Designing a minibinder against a four helix bundle protein from Faecalibacterium

A valine sits in the middle of this site, a small hydrophobic side chain on a helical face bordered by charged residues. It belongs to the target, a four helix bundle protein from Faecalibacterium, and the sequence here may be just one domain of that protein.

Target sequence: MREDKLAERSMEFAVQIIELTKTLRMRKEFIMANQIGRSGTSIGANIREAHYAQSRDDFVSKLEIALKEANETDYWLELLFRTGYLPDQQFRQLRAQCVELRVLLIASCRTAKQKPHS

Starting minibinder, 72 residues: NAFYEALEDLSLEELLIFFDSSLQRLVERLAEAGDGGDDDDDDEDDEEEIREDIEYYSETLPAVAYWIKQFA

A model of the two together, with the target as the first chain:
């Protein structure tokens, strides 16, 4: 089920983001660590809230928030790469995970929006 | 269907990244399925997850390939 995939992949990604923030803080980079830590873990948090949604609109709203967080996280990953804090291989791996989340979120939002009552 | 539509918005670079990641995941899950997945846990849930991932990535890779070909 795609919803189960969202939860699984977002948790995997969040774990990787937390490990990245630990490395950044050891290198005394706190600004981007705080930002990517928030945005990267918020993806999974909003996905979990969507699982408890009480309406289709609430479900879509939570997934759209998760998508915005994924887009923001993509920005921080690129900035970390361009500033030399994130090596090429690690950047590619994290971006791949972020792209997968974006794809799953977009697909889930489109499916939920395309189920009219009439 | 919505999955095919979701891939439409990706750039070629993003499609290639997603293809490579999806293929790696599929290969890992196929290797795990070959092991039998009998480490000592409740392996029924793990086997079902492995089968679901294999099915998911088996559907995903052709869809990504379809969109990559549109850039050719």
């Amino acid at each position: 089920m795609r919803e189960d995939k969202l939860a699984e992949r977002s948790m995997e990604f969040a774990v990787q983001i937390i490990e990245l923030t630990k490395t950044l803080r050891m290198r005394k980079e706190f600004i981007m660590a705080n930002q990517i830590g928030r945005s990267g873990t918020s993806i999974g948090a909003n996905i979990r809230e969507a699982h408890y949604a009480q309406s289709r609109d609430d479900f879509v709203s939570k997934l759209e928030i998760a998508l915005k967080e994924a887009n923001e996280t993509d920005y921080w990953l690129e900035l970390l790469f361009r500033t030399g804090y994130l090596p090429d291989q690690q950047f590619r791996q994290l971006r791949a995970q972020c792209v997968e989340l974006r794809v799953l979120l977009i697909a889930s939002c489109r499916t939920a929006k395309q189920k009219p009552h009439s | 269907n919505a999955f095919y539509e979701a891939l439409e918005d990706l750039s070629l670079e993003e499609l290639l990244i997603f293809f490579d990641s999806s293929l790696q995941r599929l290969v890992e899950r196929l290797a795990e399925a070959g092991d039998g997945g009998d480490d000592d846990d409740d392996d029924e849930d793990d086997e079902e997850e492995i089968r679901e991932d294999i099915e998911y990535y088996s559907e995903t890779l052709p869809a990504v390939a379809y969109w990559i070909k549109q850039f050719a």

That valine is target Val103. At the start, binder helix 1 lies over it and reaches toward target Arg110, helix 2 runs past target Arg95 and Val99, and helix 3 faces target Lys5, Glu8 and Arg9. All structures here are computed, and every effect comes from comparing predicted interfaces, with nothing measured. Each step makes one change to the working design, meaning the best binder so far, and is judged against it.

1. There is reason to expect that Glu14Arg makes binding much weaker. Glu14, on binder helix 2, rests against target Val99 and forms a salt bridge with target Arg102. With arginine there, no reliable bound arrangement emerges. The likely cause is the charge reversal, which replaces an attractive pair with two neighbouring positive charges. Glutamate stays.

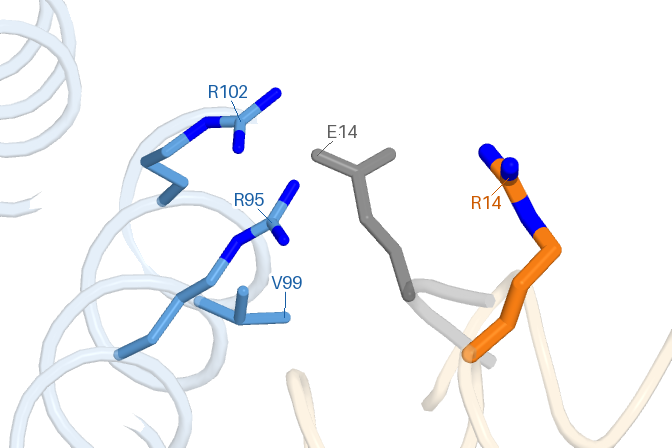
Glu14Arg overlaid on the earlier design's pose, with the old side chain in gray, the new one in orange, and target Arg95, Val99 and Arg102 in blue. Throughout, dashed lines are the polar contacts of just the one model drawn; the text counts only contacts that most of the models share.

2. If Leu7Tyr goes ahead, the working design is predicted to remain the better binder. Leucine and tyrosine at this helix 1 position both touch target Val103, so the contacts alone don't explain the loss. A bulky ring with a polar tip may suit the valine less well than a compact aliphatic group.

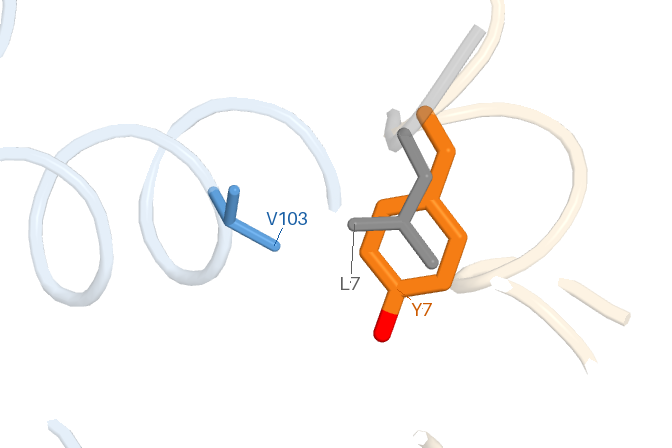
Leu7Tyr beside target Val103.

3. Grafting Arg29Glu onto the working design improves its predicted grip, and the change is carried forward. Arg29, on helix 2, only grazes target Glu8, and the glutamate has no lasting partner. Elsewhere, binder Phe3 picks up target Ala107, binder Glu5 pairs with target Arg110, and binder Arg25 meets target Glu100, while binder Asp9, Asp53 and Tyr57 lose polar links. The benefit therefore looks indirect, perhaps from a more negative binder facing an arginine-rich surface.

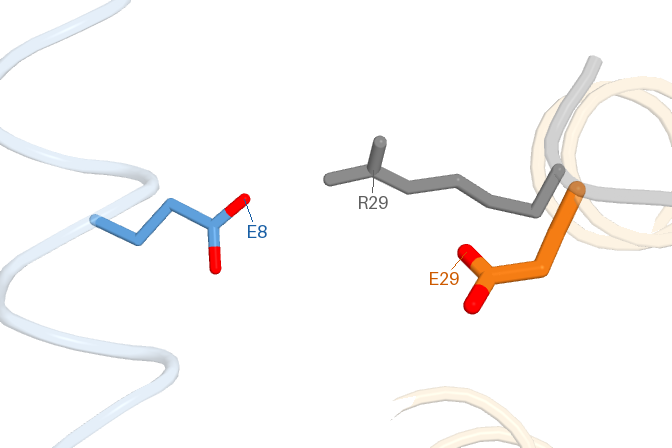
Arg29Glu with target Glu8.

4. If the binder undergoes Ile17Leu, its complex is expected to form more readily, so leucine joins the working design. This helix 2 side chain keeps target Arg95 and trades target Ala96 for Arg92. Binder Leu10 also settles onto target Val99 and Val103, and binder Glu14 onto Val99, though binder Phe3 and Arg25 give up some packing. Moving the side chain's branch away from the backbone may let the binder seat better over the valines.

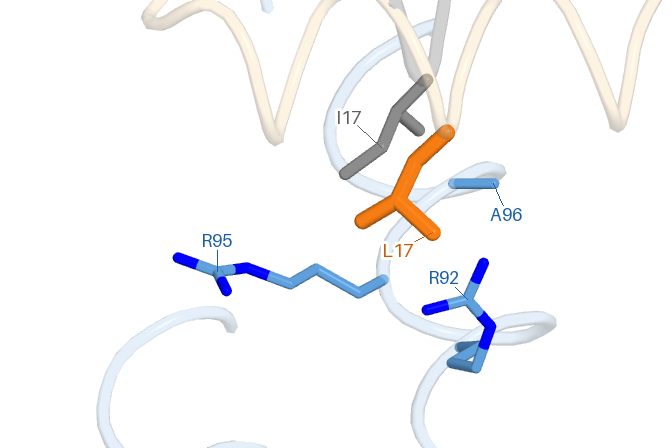
Ile17Leu among target Arg92, Arg95 and Ala96.

5. Where Glu14Thr is made, predicted affinity slips, and the change is dropped. Threonine still touches target Val99 but cannot form the salt bridge to target Arg102. Binder Leu10 also leaves the target valines, and binder Glu13 parts from target Arg95. Together with step 1, this suggests that charge matters at position 14: negative does best, neutral worse and positive worst.

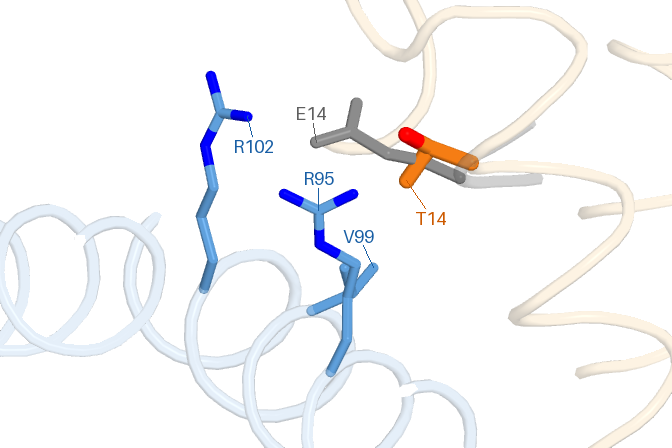
Glu14Thr with target Arg95, Val99 and Arg102.

6. There is reason to expect that Glu49Tyr makes binding neither stronger nor weaker. Glu49, on helix 3, sits near the like charge of target Glu8, whereas tyrosine lies against that residue and hydrogen bonds to it. The new pairing looks more comfortable, and the contacts don't say why it brings no gain. The working design keeps Glu49.

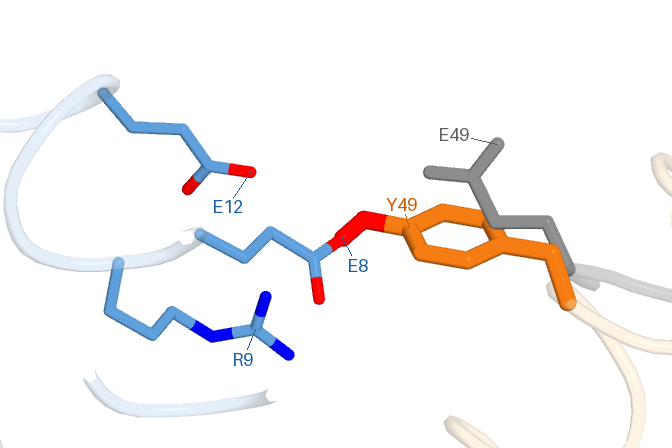
Glu49Tyr near target Glu8, Arg9 and Glu12.

7. If Leu10Ile goes ahead, the working design is predicted to be the better binder by far. Leu10, in the loop between binder helices 1 and 2, covers target Val99 and Val103, while the isoleucine variant cannot be placed on the target with confidence. The two side chains are equal in size, so shape is the likely issue. Branching next to the backbone may not fit this turn.

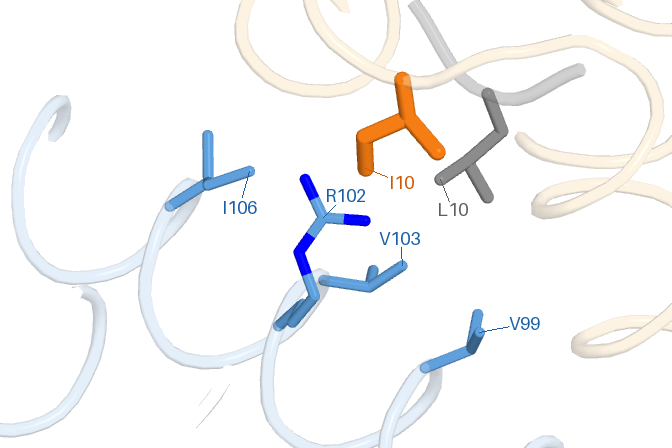
Leu10Ile with target Val99, Arg102, Val103 and Ile106.

8. Putting Phe3Lys into the working design greatly loosens its modelled grip. Phe3, on helix 1, spreads its ring across target Arg2, Val103 and Leu104, and with lysine no convincing complex appears. Lysine presumably fails twice over, removing a broad hydrophobic surface and bringing a positive charge toward the target's arginine.

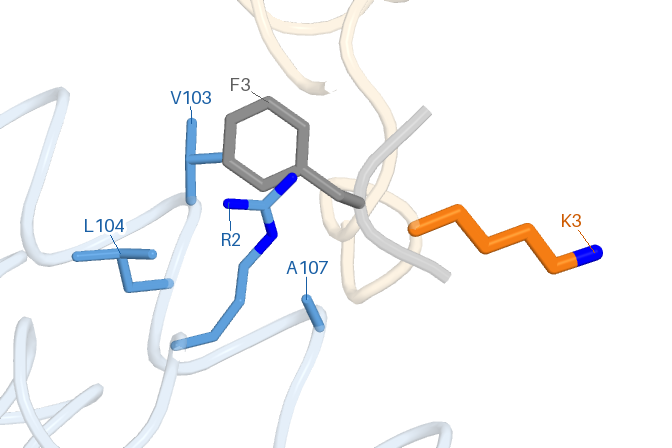
Phe3Lys superimposed on the earlier pose, with target Arg2, Val103, Leu104 and Ala107.

9. If the binder undergoes Phe3Tyr, the complex is predicted to form less readily. The ring keeps target Val103 and Leu104, adds target Ala107, and the residue now hydrogen bonds to target Arg2. However, binder Leu10 loses Val103. Keeping an aromatic ring seems to limit the damage seen with lysine, but making room for the hydroxyl may disturb nearby packing. Phe3 stays.

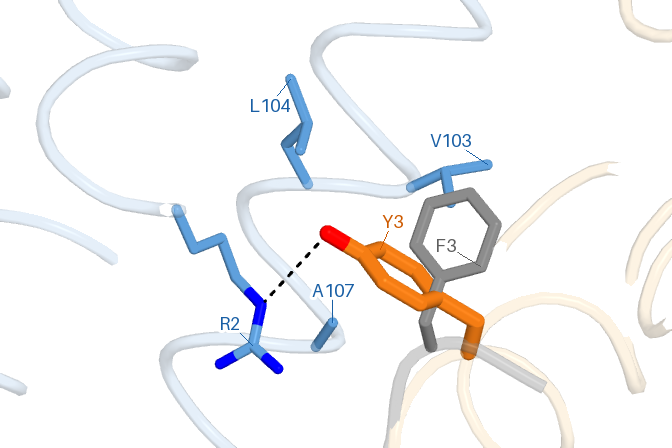
Phe3Tyr alongside target Arg2, Val103, Leu104 and Ala107.

10. Where Ala6Pro is made, computed affinity falls sharply. Ala6, on helix 1, tucks its methyl group among target Val103, Ile106 and Ala107, and the proline variant has no dependable binding position. Proline lacks the backbone hydrogen that a helix needs, so it probably distorts helix 1 just where it lies close to the target.

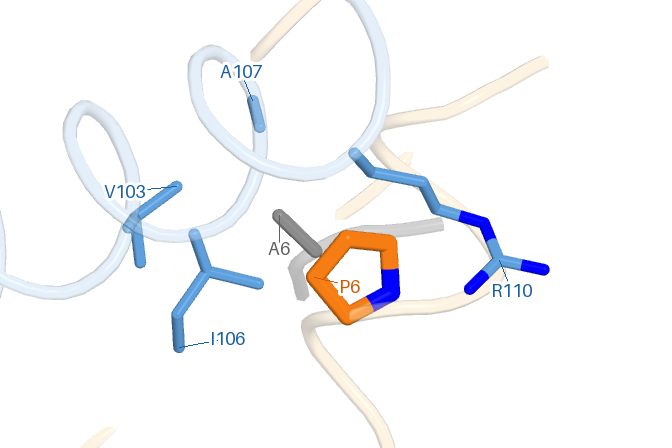
Ala6Pro with target Val103, Ile106, Ala107 and Arg110.

11. Leu17Phe can be expected to make binding much weaker. Phenylalanine touches target Arg92 and Arg95 just as leucine does, and binder Asp9 even regains a salt bridge to target Arg110, so the contacts don't account for the drop. Since leucine beats both isoleucine and phenylalanine, exact shape probably matters more here than hydrophobic bulk.

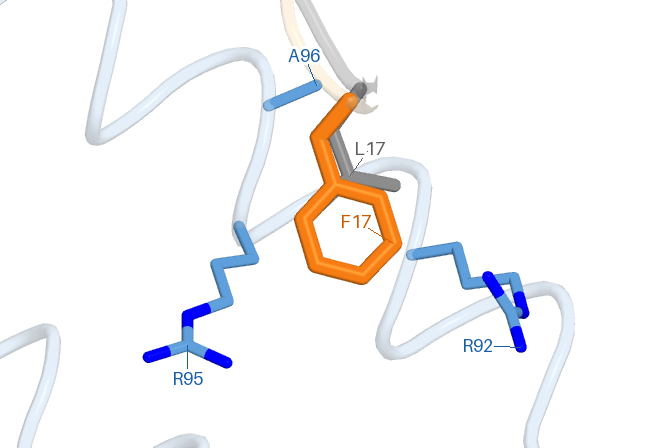
Leu17Phe next to target Arg92, Arg95 and Ala96.

12. If Asp53Glu goes ahead, the working design is expected to remain much the stronger binder. Either acid at this helix 3 position forms salt bridges with target Lys5 and Arg9 and sits near target Glu8. Unchanged partners leave the result unexplained, although the extra methylene could make those bridges harder to hold in a good geometry.

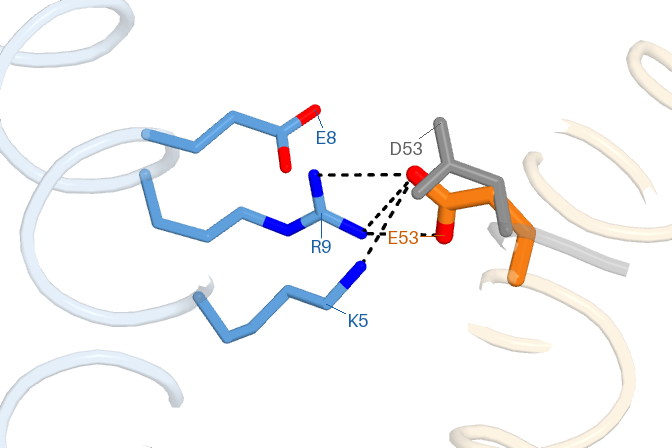
Asp53Glu with target Lys5, Glu8 and Arg9.

13. Grafting Glu5Asp onto the working design leaves its predicted grip about the same. Glu5, on helix 1, meets target Arg110 through packing, a salt bridge and a backbone hydrogen bond. The shorter aspartate retains only the backbone bond, which suggests that the side chain contacts add little here. With nothing gained, Glu5 is retained.

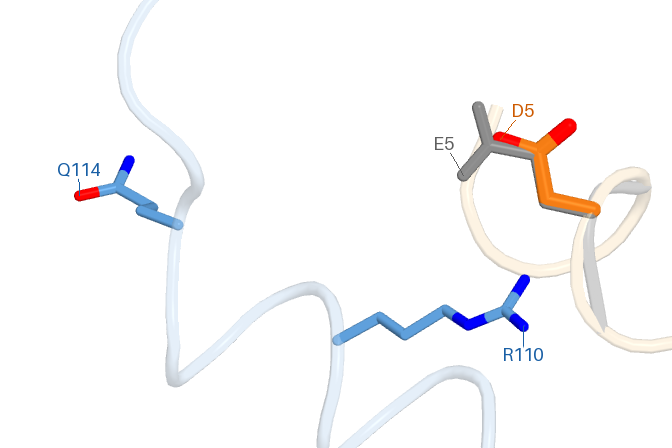
Glu5Asp near target Arg110 and Gln114.

14. If the binder undergoes Ala6Phe, its complex is predicted to form far less readily. Alanine's close fit against target Val103, Ile106 and Ala107 gives way to an uncertain placement of the whole binder. A phenyl ring probably cannot fit where a methyl group sits. Taken with the proline result, position 6 appears to need a residue that is both small and at home in a helix.

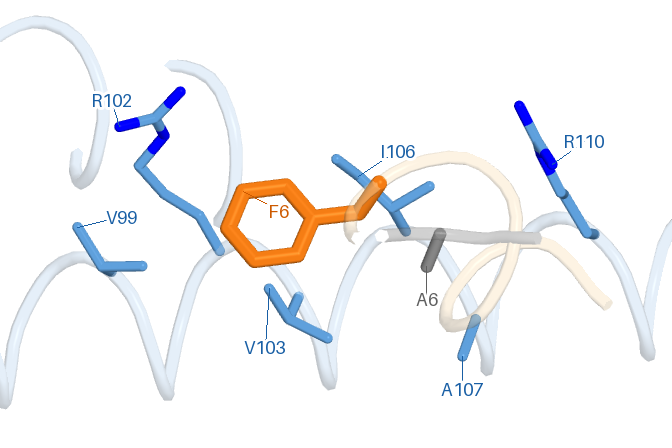
Ala6Phe overlaid on the earlier pose, with target residues including Val103, Ile106 and Ala107.

15. Where Tyr56Arg is made, modelled affinity drops steeply. Tyr56, on helix 3, lies against target Lys5, Glu100 and Leu104 and hydrogen bonds to that glutamate. Arginine could in principle pair with the same acid, yet no trustworthy complex results. Losing the ring and adding positive charge beside target Lys5 are both plausible causes.

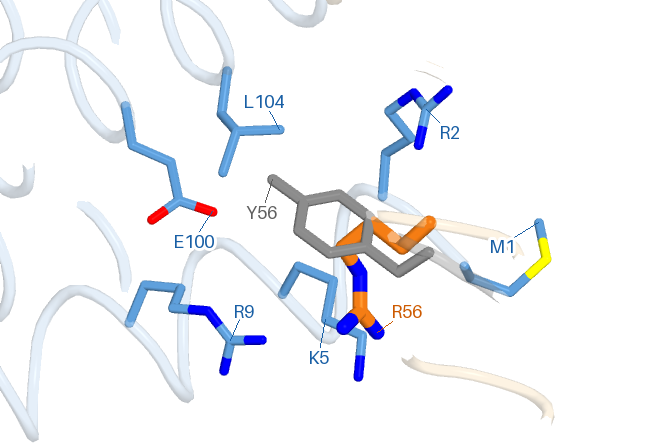
Tyr56Arg set onto the earlier pose, with target residues including Lys5, Glu100 and Leu104.

16. There is reason to expect that Ala2Glu makes binding far weaker. Ala2, at the start of helix 1, touches target Ala107. Glutamate keeps that contact and adds a salt bridge to target Arg2 and a hydrogen bond to target Thr111. Meanwhile, binder Ala6 and Leu10 both come off target Val103. The new polar links at the edge may be bought at the cost of more valuable packing in the centre.

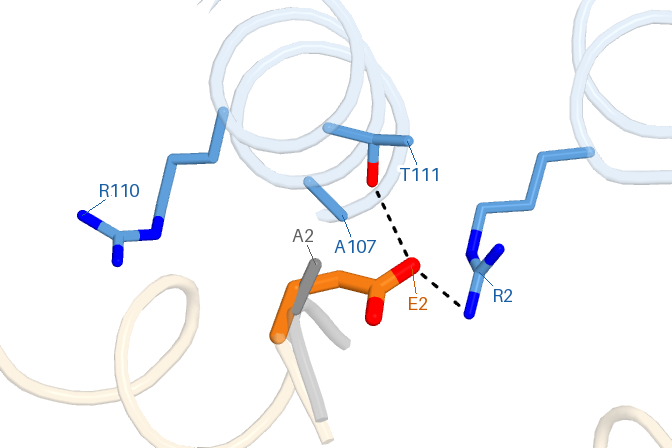
Ala2Glu with target Arg2, Ala107, Arg110 and Thr111.

17. If Ser21Tyr goes ahead, the working design is predicted to be outperformed, so the tyrosine is adopted. Ser21, on helix 2, hardly reaches target Ala96, whereas the ring lies across target Gln93, Ala96 and Gln97. On helix 3, binder Glu52 gains a salt bridge to target Lys5, binder Tyr56 meets target Arg2, and binder Tyr57 hydrogen bonds to target Glu100. The larger side chain seems to fill unused space without displacing existing contacts.

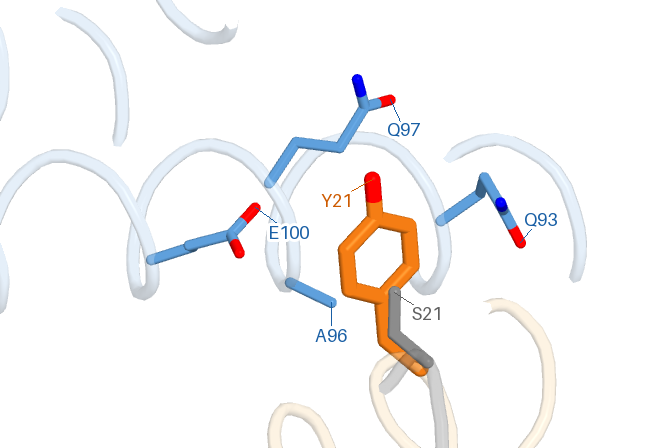
Ser21Tyr beside target Gln93, Ala96, Gln97 and Glu100.

18. Introducing Tyr57Leu into the working design severely loosens its predicted grip. Tyr57, on helix 3, both packs against and hydrogen bonds to target Arg9 and Glu100. Leucine makes no consistent contact, and binder Tyr21 also loses target Gln93. The position probably needs tyrosine's reach and hydroxyl, though this swap cannot separate the two.

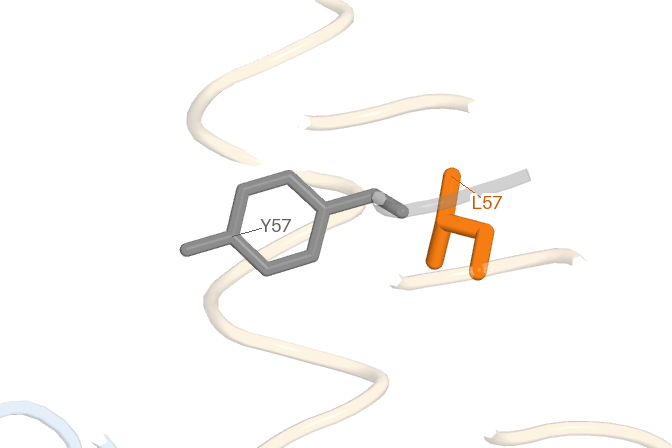
Tyr57Leu with the old binder overlaid on the new pose and no target residue near enough to draw.

19. If the binder undergoes Asp38Glu, the complex is expected to form about as readily. Position 38 lies in the acidic loop between binder helices 2 and 3, and neither side chain stays in touch with the target. A neutral result fits a swap that preserves charge away from the interface, and Asp38 remains.

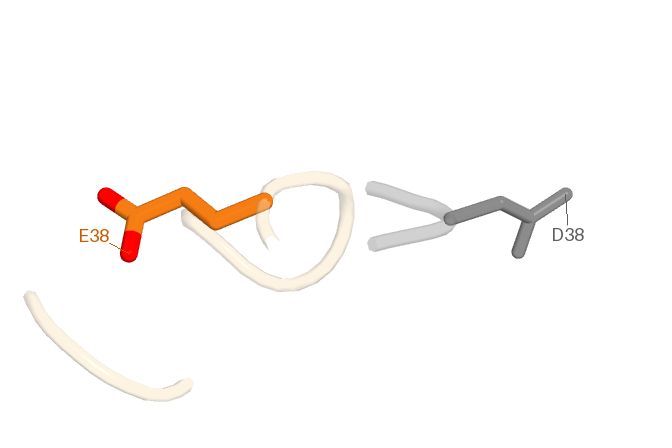
Asp38Glu with the old binder placed on the new pose and no target residue within drawing range.

The best design overall is the one from step 17. It carries Arg29Glu, Ile17Leu and Ser21Tyr, has a confidently modelled interface, and is predicted to bind far better than the starting design.

Final sequence: NAFYEALEDLSLEELLLFFDYSLQRLVEELAEAGDGGDDDDDDEDDEEEIREDIEYYSETLPAVAYWIKQFA

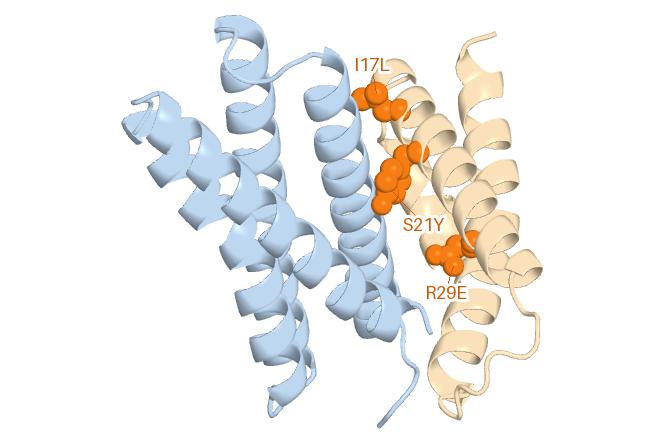
The whole final complex, with the target in pale blue, the binder in pale orange, and the side chains that differ from the start as orange spheres.

For this target, the predictions favor a closely fitted hydrophobic centre over its Val99 and Val103. On the binder, that means phenylalanine at 3, a small helix-forming alanine at 6, and leucines at 7 and 10, with alanine preferred to glutamate at 2. Along helix 2, they favor leucine at 17 against target Arg92 and Arg95, and tyrosine at 21 to cover the surface around target Ala96.

Around that centre, they favor acids facing the target's basic residues: binder Glu14 for target Arg102, and the short binder Asp53 for target Lys5 and Arg9. Glutamate also does better than arginine at binder position 29, even without a direct partner. Binder Tyr56 and Tyr57 supply both ring packing and hydrogen bonds at target Glu100, while binder positions 5, 38 and 49 tolerate the swaps tried. The changes to avoid, on these predictions, are positive charge at binder positions 3, 14 or 56, proline or bulk at 6, phenylalanine at 17, and new polar contacts that come with lost packing on target Val103.